# Mutating a minibinder against a LytTR-type protein

The target is an HTH LytTR-type domain-containing protein from Lactobacillales: MKVTLKYDKRLARDEIGLTAREKNMAVNRIADFAIKEVFRLVAQKDGEQVLVELADVQQIYATNKKVYCFANKQEYLLKERLYQLLERLPNSFVQISRSEIIQLRYVERFIFTRNGIIEIIFKDGQKTSVSRRYFQKIKGALYHA

The starting binder has 77 residues: EEFEIAKEEEISEDKKFFIVRVPYDGGEKRFTLEIIMEVMDILDENPQYDKATLDIERDEDGNLEARVRFEPAEEEE

The two are predicted to dock like this:
């Protein structure tokens, strides 16, 4: 397999594009490695700086003027504000309130009720919710992003 | 890359569900949002349904599979 490196200023600052003729095992391995290297969060745990792989993040949330992520069954403190993260998070992340972002790969079930609430159940059994009204409000932005 | 939708529909007298499949390529957000919006539209247009459940799974190849089930109102109908 031959590799050629091409730089394109139309890509976002933290974005890498991979182009291949077709899917195969080697291409998939390269893509997986690139995802792991490019998508990391700088976080803190017990006062020490750590790197959290974005693929491991289930939720990101703001509380008490701080921003956290939940990953690998643990909570980590983040340095970025929620709106800064939204500008660079991949398409697997969805904001569900002013203070919470979830990663879709960890969602098992959505439950829609007449009360206007969509209940979200994660694969580990944890729950959160979003109003139908809030979801309708953000859908236009998501289609244009 | 656009996702491919393959839809299988099974209808009972008072329930609807379908299966939608999308190849894994980073389109998960758009696919999920489109199904959510369709589910909400169906609920708005069909007052006989009180609840809908959307289950999301991945097959062995990493493709997304969604199952949607609509349930009637039990106490008012």
């Amino acid at each position: 397999m031959k590799v050629t490196l091409k730089y394109d200023k139309r890509l976002a600052r933290d974005e890498i594009g991979l182009t291949a003729r077709e899917k195969n095992m080697a291409v998939n391995r390269i893509a997986d490695f690139a995802i792991k290297e490019v998508f990391r969060l700088v976080a803190q745990k017990d006062g020490e700086q750590v790197l959290v792989e974005l693929a491991d993040v289930q939720q990101i949330y703001a509380t008490n003027k701080k921003v956290y992520c939940f990953a690998n069954k643990q909570e980590y403190l983040l340095k970025e504000r929620l709106y800064q993260l939204l500008e660079r998070l991949p398409n697997s992340f969805v904001q569900i309130s002013r203070s919470e972002i979830i990663q879709l790969r960890y969602v098992e079930r959505f439950i829609f009720t007449r009360n206007g609430i969509i209940e979200i159940i994660f694969k580990d059994g944890q729950k959160t919710s979003v109003s139908r009204r809030y979801f309708q409000k953000i859908k236009g932005a998501l289609y244009h992003a | 890359e656009e996702f491919e939708i393959a839809k299988e529909e099974e209808i009972s007298e008072d329930k609807k569900f379908f299966i939608v499949r999308v190849p894994y390529d980073g389109g998960e957000k758009r696919f999920t949002l489109e199904i959510i919006m369709e589910v909400m539209d169906i609920l708005d247009e069909n007052p006989q349904y009180d609840k809908a459940t959307l289950d999301i799974e991945r097959d062995e190849d990493g493709n997304l599979e969604a199952r949607v089930r609509f349930e009637p109102a039990e106490e008012e109908e």

The binder's first helix lies across a largely hydrophobic target surface that includes V94, L104, F110, F112 and F135, bordered by R132 and K139. Its second strand pairs with the target backbone at E108, F110 and F112.

All structures and outcomes here come from prediction, not measurement. Each design mutates the template, meaning the best binder so far.

## Design 1: M37L+M40E+D55E+I56L

Both helix methionines touch target F135; on the strand, D55 pairs with target R109 and I56 meets F110. With these mutations, the complex is predicted to be about as stable as before, so the template stays. E40 gains a salt bridge to target R132 while E55 loses the one to R109, perhaps an even trade.

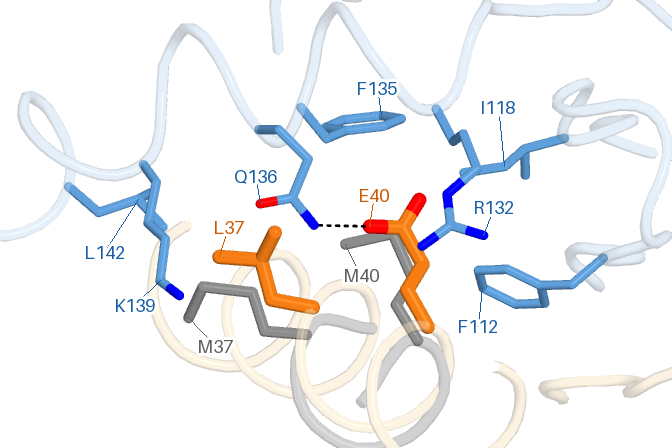
M40E and M37L near target R132 and F135, with old side chains gray, new ones orange and target residues blue. These views use one predicted model apiece and draw its polar contacts as dashes; the discussion ignores those that don't recur across predictions.

## Design 2: M37E+D50Y+K51W+I56Y

M37 contacts target F135, K139 and Y143; along the strand, D50 grazes R114, K51 meets I111 and I56 meets F110. Carrying these mutations, the binder forms a weaker predicted interaction than the template. E37 bridges to target K139 but abandons both aromatic rings, one plausible cost among several changes.

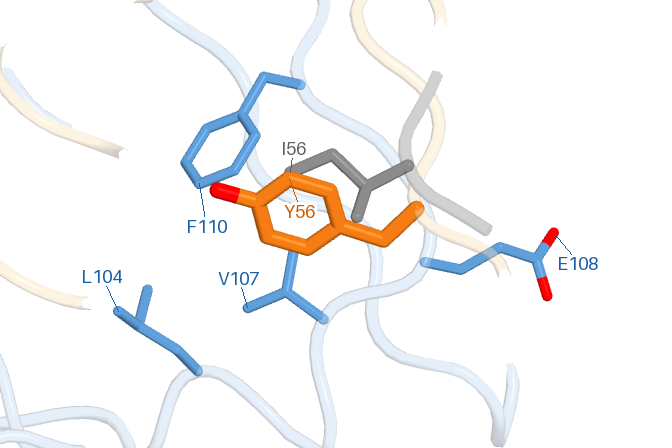
I56Y beside target E108 and F110.

## Design 3: E28V+I36Y+M40V+L54F

E28 touches target L104, while I36, M40 and L54 surround target F112. Per the model, this set probably impairs recognition severely. No reliable pose emerges; the larger rings at 36 and 54 may overcrowd the core.

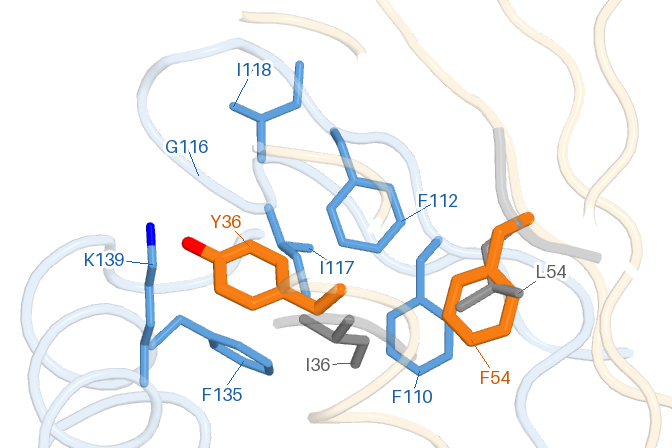
I36Y and L54F with target F110, F112 and F135.

## Design 4: E34R+V39K

On the helix, E34 rests against target Y143 and V39 against F112. The pair leaves a much weaker predicted binder. Neither new side chain holds a steady contact, and added positive charge may suit this partly basic site poorly.

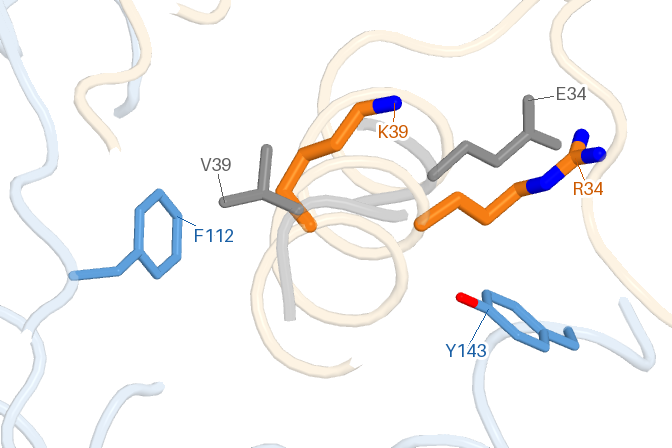
E34R and V39K with target Y143 and F112.

## Design 5: R30Q+A52S+D55E+I56V

R30 touches target Y143, and strand residues A52, D55 and I56 meet target F112, R109 and F110, respectively. These mutations badly undermine the modelled interaction. The binder cannot be placed confidently, so contacts offer no explanation, though a polar serine against phenylalanine is a suspect.

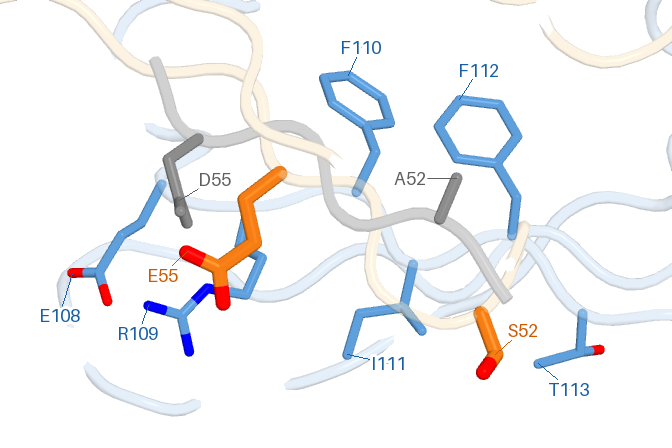
A52S and D55E, laid onto the template's pose, near target F112 and R109.

## Design 6: I36V+M37V+T53Y

I36 sits among target F110, F112 and F135; M37 also reaches F135, and T53 meets target R109. Once these mutations are introduced, the predicted interaction persists essentially unaltered. V36 keeps its partners and V37 retains only target K139, while Y53 adds target I111, possibly compensating.

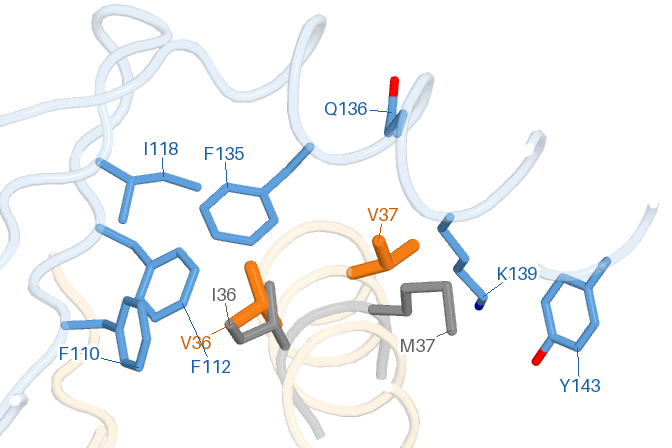
I36V and M37V near target F110, F135 and K139.

## Design 7: K29L+E34Q+A52F+I56H

K29 touches target N91 and V94, E34 touches Y143, and A52 and I56 pair with the target strand. With these mutations, the complex is expected to be far less stable. No dependable pose remains; a bulky ring replacing alanine could obstruct strand pairing.

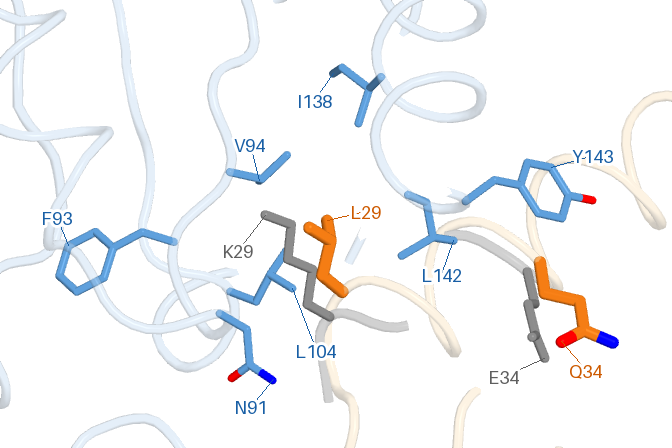
K29L and E34Q with target N91, V94 and Y143.

## Design 8: Y24H+E28Q+L33F+D50E

Loop residue Y24 has no steady partner; E28 touches target L104, L33 touches L142 and D50 skims R114. The mutant's computed interaction roughly matches the template's. F33 reaches further, to target V94, F135, I138 and K139, so broader contact need not bring a gain.

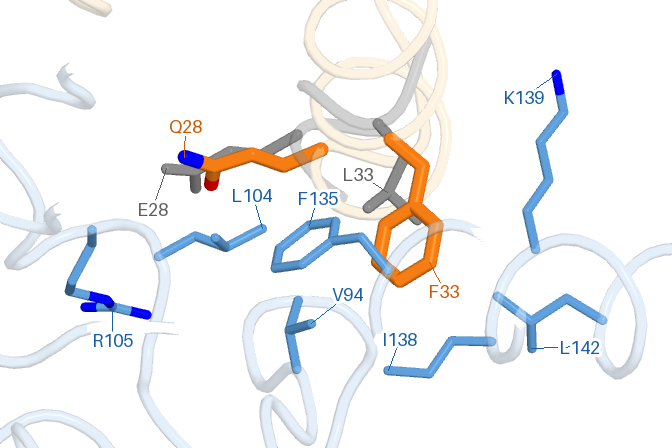
L33F and E28Q near target V94, L104 and L142.

## Design 9: K29R+M37S+D50P+L54M

K29 lies against target N91, M37 against F135 and L54 against F110 and F112, while D50 brushes R114. Per the model, this set probably leaves recognition intact. R29 hydrogen-bonds to the target backbone and S37 to target K139, perhaps offsetting lost packing at binder positions 37 and 54.

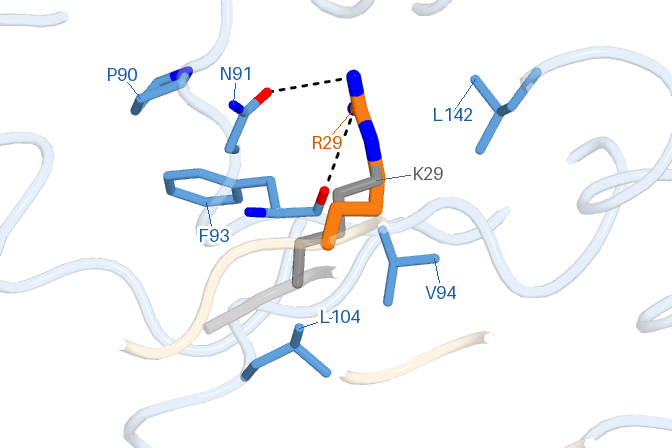
K29R beside target N91, F93 and V94.

## Design 10: R30F+V39Q

R30 leans on target Y143 and V39 on F112. These mutations make for a far weaker binder in the prediction. F30 keeps Y143 and adds target L142, but Q39 scarcely reaches F112. Together with design 4, this suggests that position 39 needs a nonpolar side chain, although neither design isolates it.

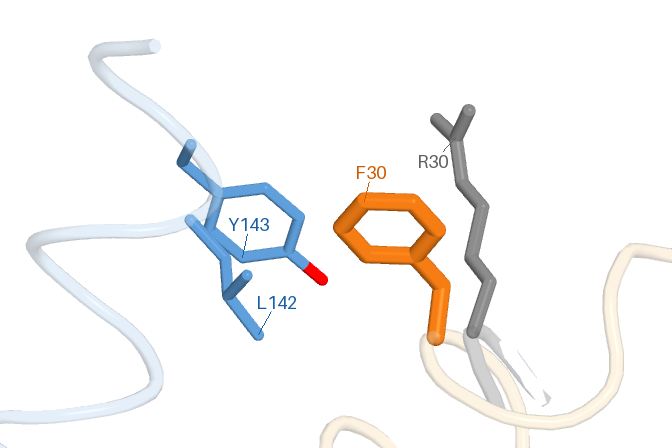
R30F beside target L142 and Y143.

## Design 11: E28D+I36L+L54I

E28 contacts target L104, while I36 and L54 share target F110 and F112. The modelled interaction is largely undisturbed, and the starting binder remains the template. L36 and I54 keep their aromatic partners, suggesting that the core tolerates reshaped aliphatic side chains.

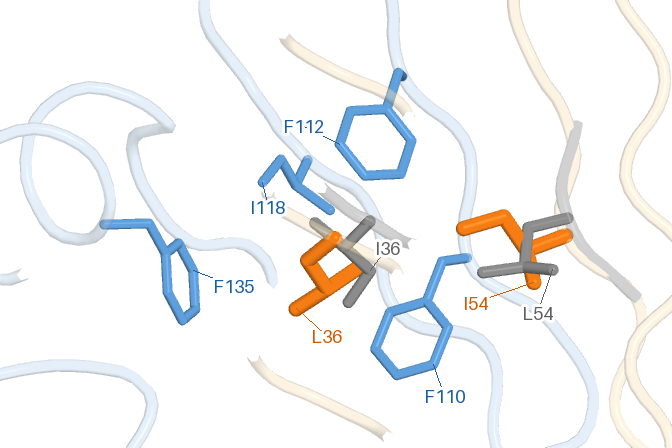
L54I and I36L against target F110 and F112.

## Design 12: R58Y+D61N

Neither R58, on the second strand, nor D61, in the following loop, has a steady target contact. Once both mutations are introduced, the predicted interaction strengthens, and this becomes the template. Y58 lies against target L104 and R105, and N61 makes a backbone hydrogen bond with target N28. The interface extends, and removing an arginine near R105 may also relieve repulsion.

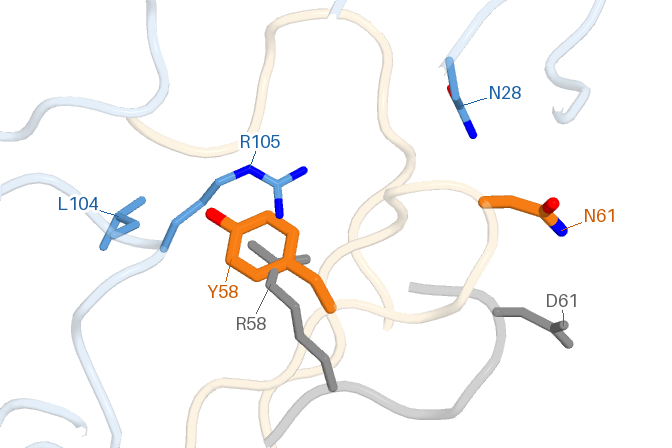
R58Y and D61N with target N28, L104 and R105.

## Design 13: P47Y+L54K+I56M

Loop residue P47 grazes target R114, while L54 and I56 both contact target F110. With these mutations, the computed complex is much less stable. Its pose is uncertain, but burying a lysine among phenylalanines seems the likeliest problem, since methionine and isoleucine are tolerated at 54.

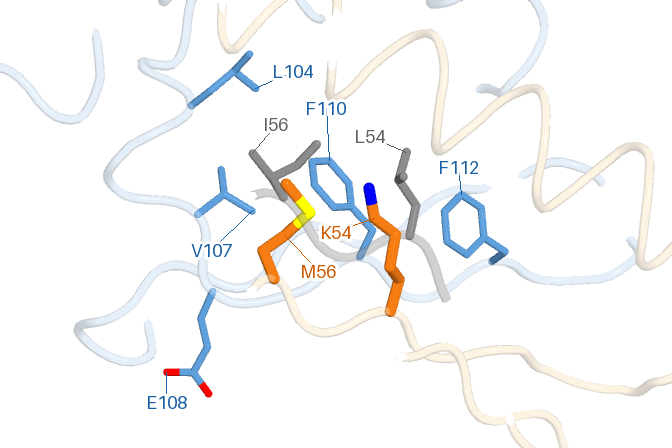
L54K and I56M with target F110 and F112.

## Design 14: K29R+M40L+D41E+I56L

K29 meets target N91 and V94, M40 meets F112 and R132, D41 bridges to K139, and I56 touches F110. Carrying these mutations, the binder forms a stronger predicted interaction and becomes the template. R29 hydrogen-bonds to the backbone of target L89, P90 and F93. L40 adds target I118 and L56 adds L104 and V107, while E41 only brushes K139. K29R and I56L also appear in neutral designs, so the gain may depend on the combination.

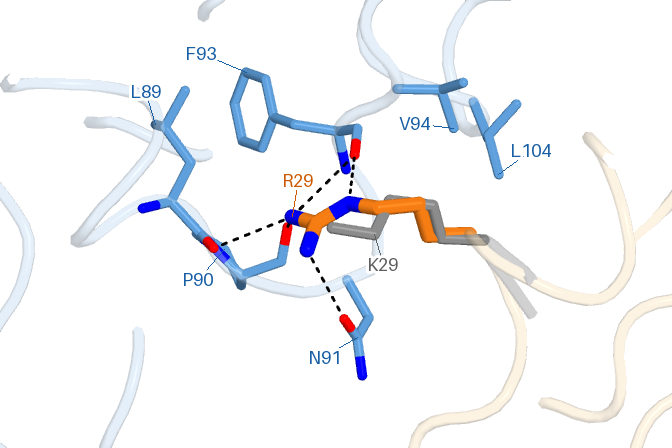
K29R beside target L89, P90, N91 and F93.

## Design 15: R29I+L33Y+Y49T

R29 holds the target loop around N91, L33 sits among target V94, F135, I138 and L142, and Y49 has a backbone hydrogen bond with target R114. Per the model, this set probably impairs recognition greatly. T49 keeps its bond and Y33 gains one to the backbone of target Q95, but I29 loses the loop hydrogen bonds. That loss, or a hydroxyl in a greasy pocket, may be responsible.

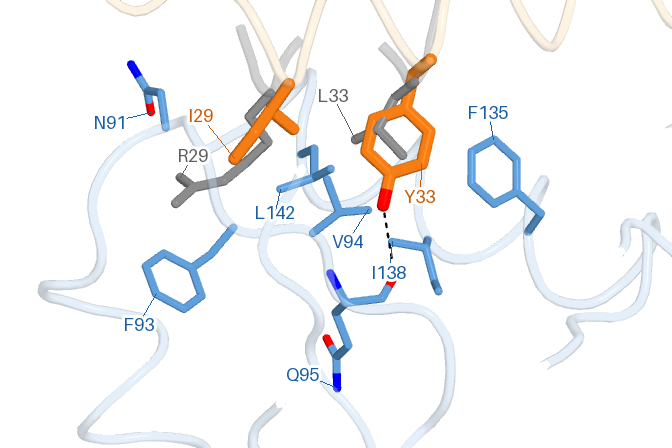
R29I and L33Y near target N91, V94 and Q95.

## Design 16: G26A+L54M+G62D

Loop residue G26 has a backbone hydrogen bond with target N91, L54 contacts F110 and F112, and G62, on the third strand, has no steady partner. The mutations yield a stronger predicted binder, which becomes the template. A26 loses its contact, M54 keeps the same partners, and D62 touches target R13 and forms a salt bridge with R105. The new charge pair is a plausible cause, though untested alone.

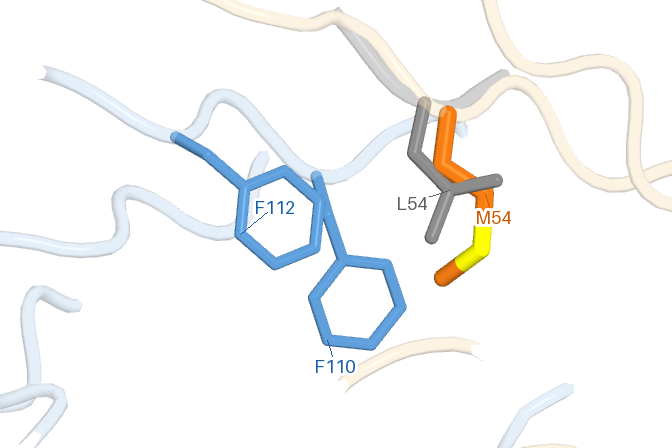
L54M against target F110 and F112.

## Design 17: E28Y+L40E+N46D+D55E

E28 touches target N91, S92 and L104, and L40 touches F112, I118 and R132. N46 has a backbone hydrogen bond with target R114, and D55 bridges to R109. These mutations sharply undermine the predicted interaction. Y28 retains only N91 and E55 loses its bridge, while D46 keeps its bond and E40 pairs with R132. Design 1 tolerates E40 and E55, so the cause may lie in the other mutations or the changed template.

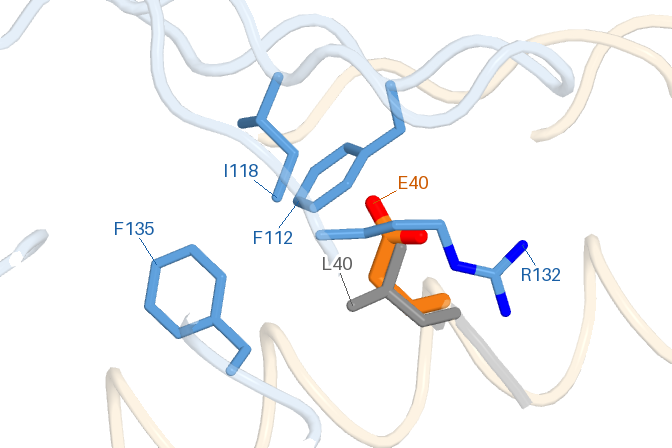
L40E among target F112, I118 and R132.

## What this target wants

Design 16 is the best overall, with a confidently modelled interface and far better predicted binding than the start. It carries G26A+K29R+M40L+D41E+L54M+I56L+R58Y+D61N+G62D.

Its sequence is: EEFEIAKEEEISEDKKFFIVRVPYDAGERRFTLEIIMEVLEILDENPQYDKATMDLEYDENDNLEARVRFEPAEEEE

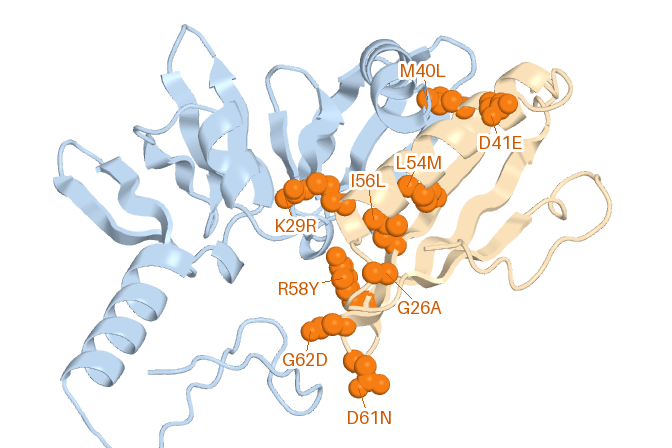
The final complex, with the target pale blue, the binder pale orange and mutated side chains as orange spheres.

The predictions favor a binder strand paired with the target through positions 52, 54 and 56, with alanine at 52 and aliphatic residues or methionine at the other two. Nonpolar helix residues at 33, 36, 37, 39 and 40 cover the target's aromatic patch, though 37 and 40 can accept some polar replacements.

Around this core, they favor binder R29 against the target's N91 loop, Y58 against L104 and R105, and acidic residues at 41, 44, 55 and 62 facing target K139, R132, R109 and R105, respectively. Because mutations come in groups, individual preferences remain inferences, but the predictions argue against polar residues at 39, lysine at 54, and aromatic rings at 36, 52 or 54.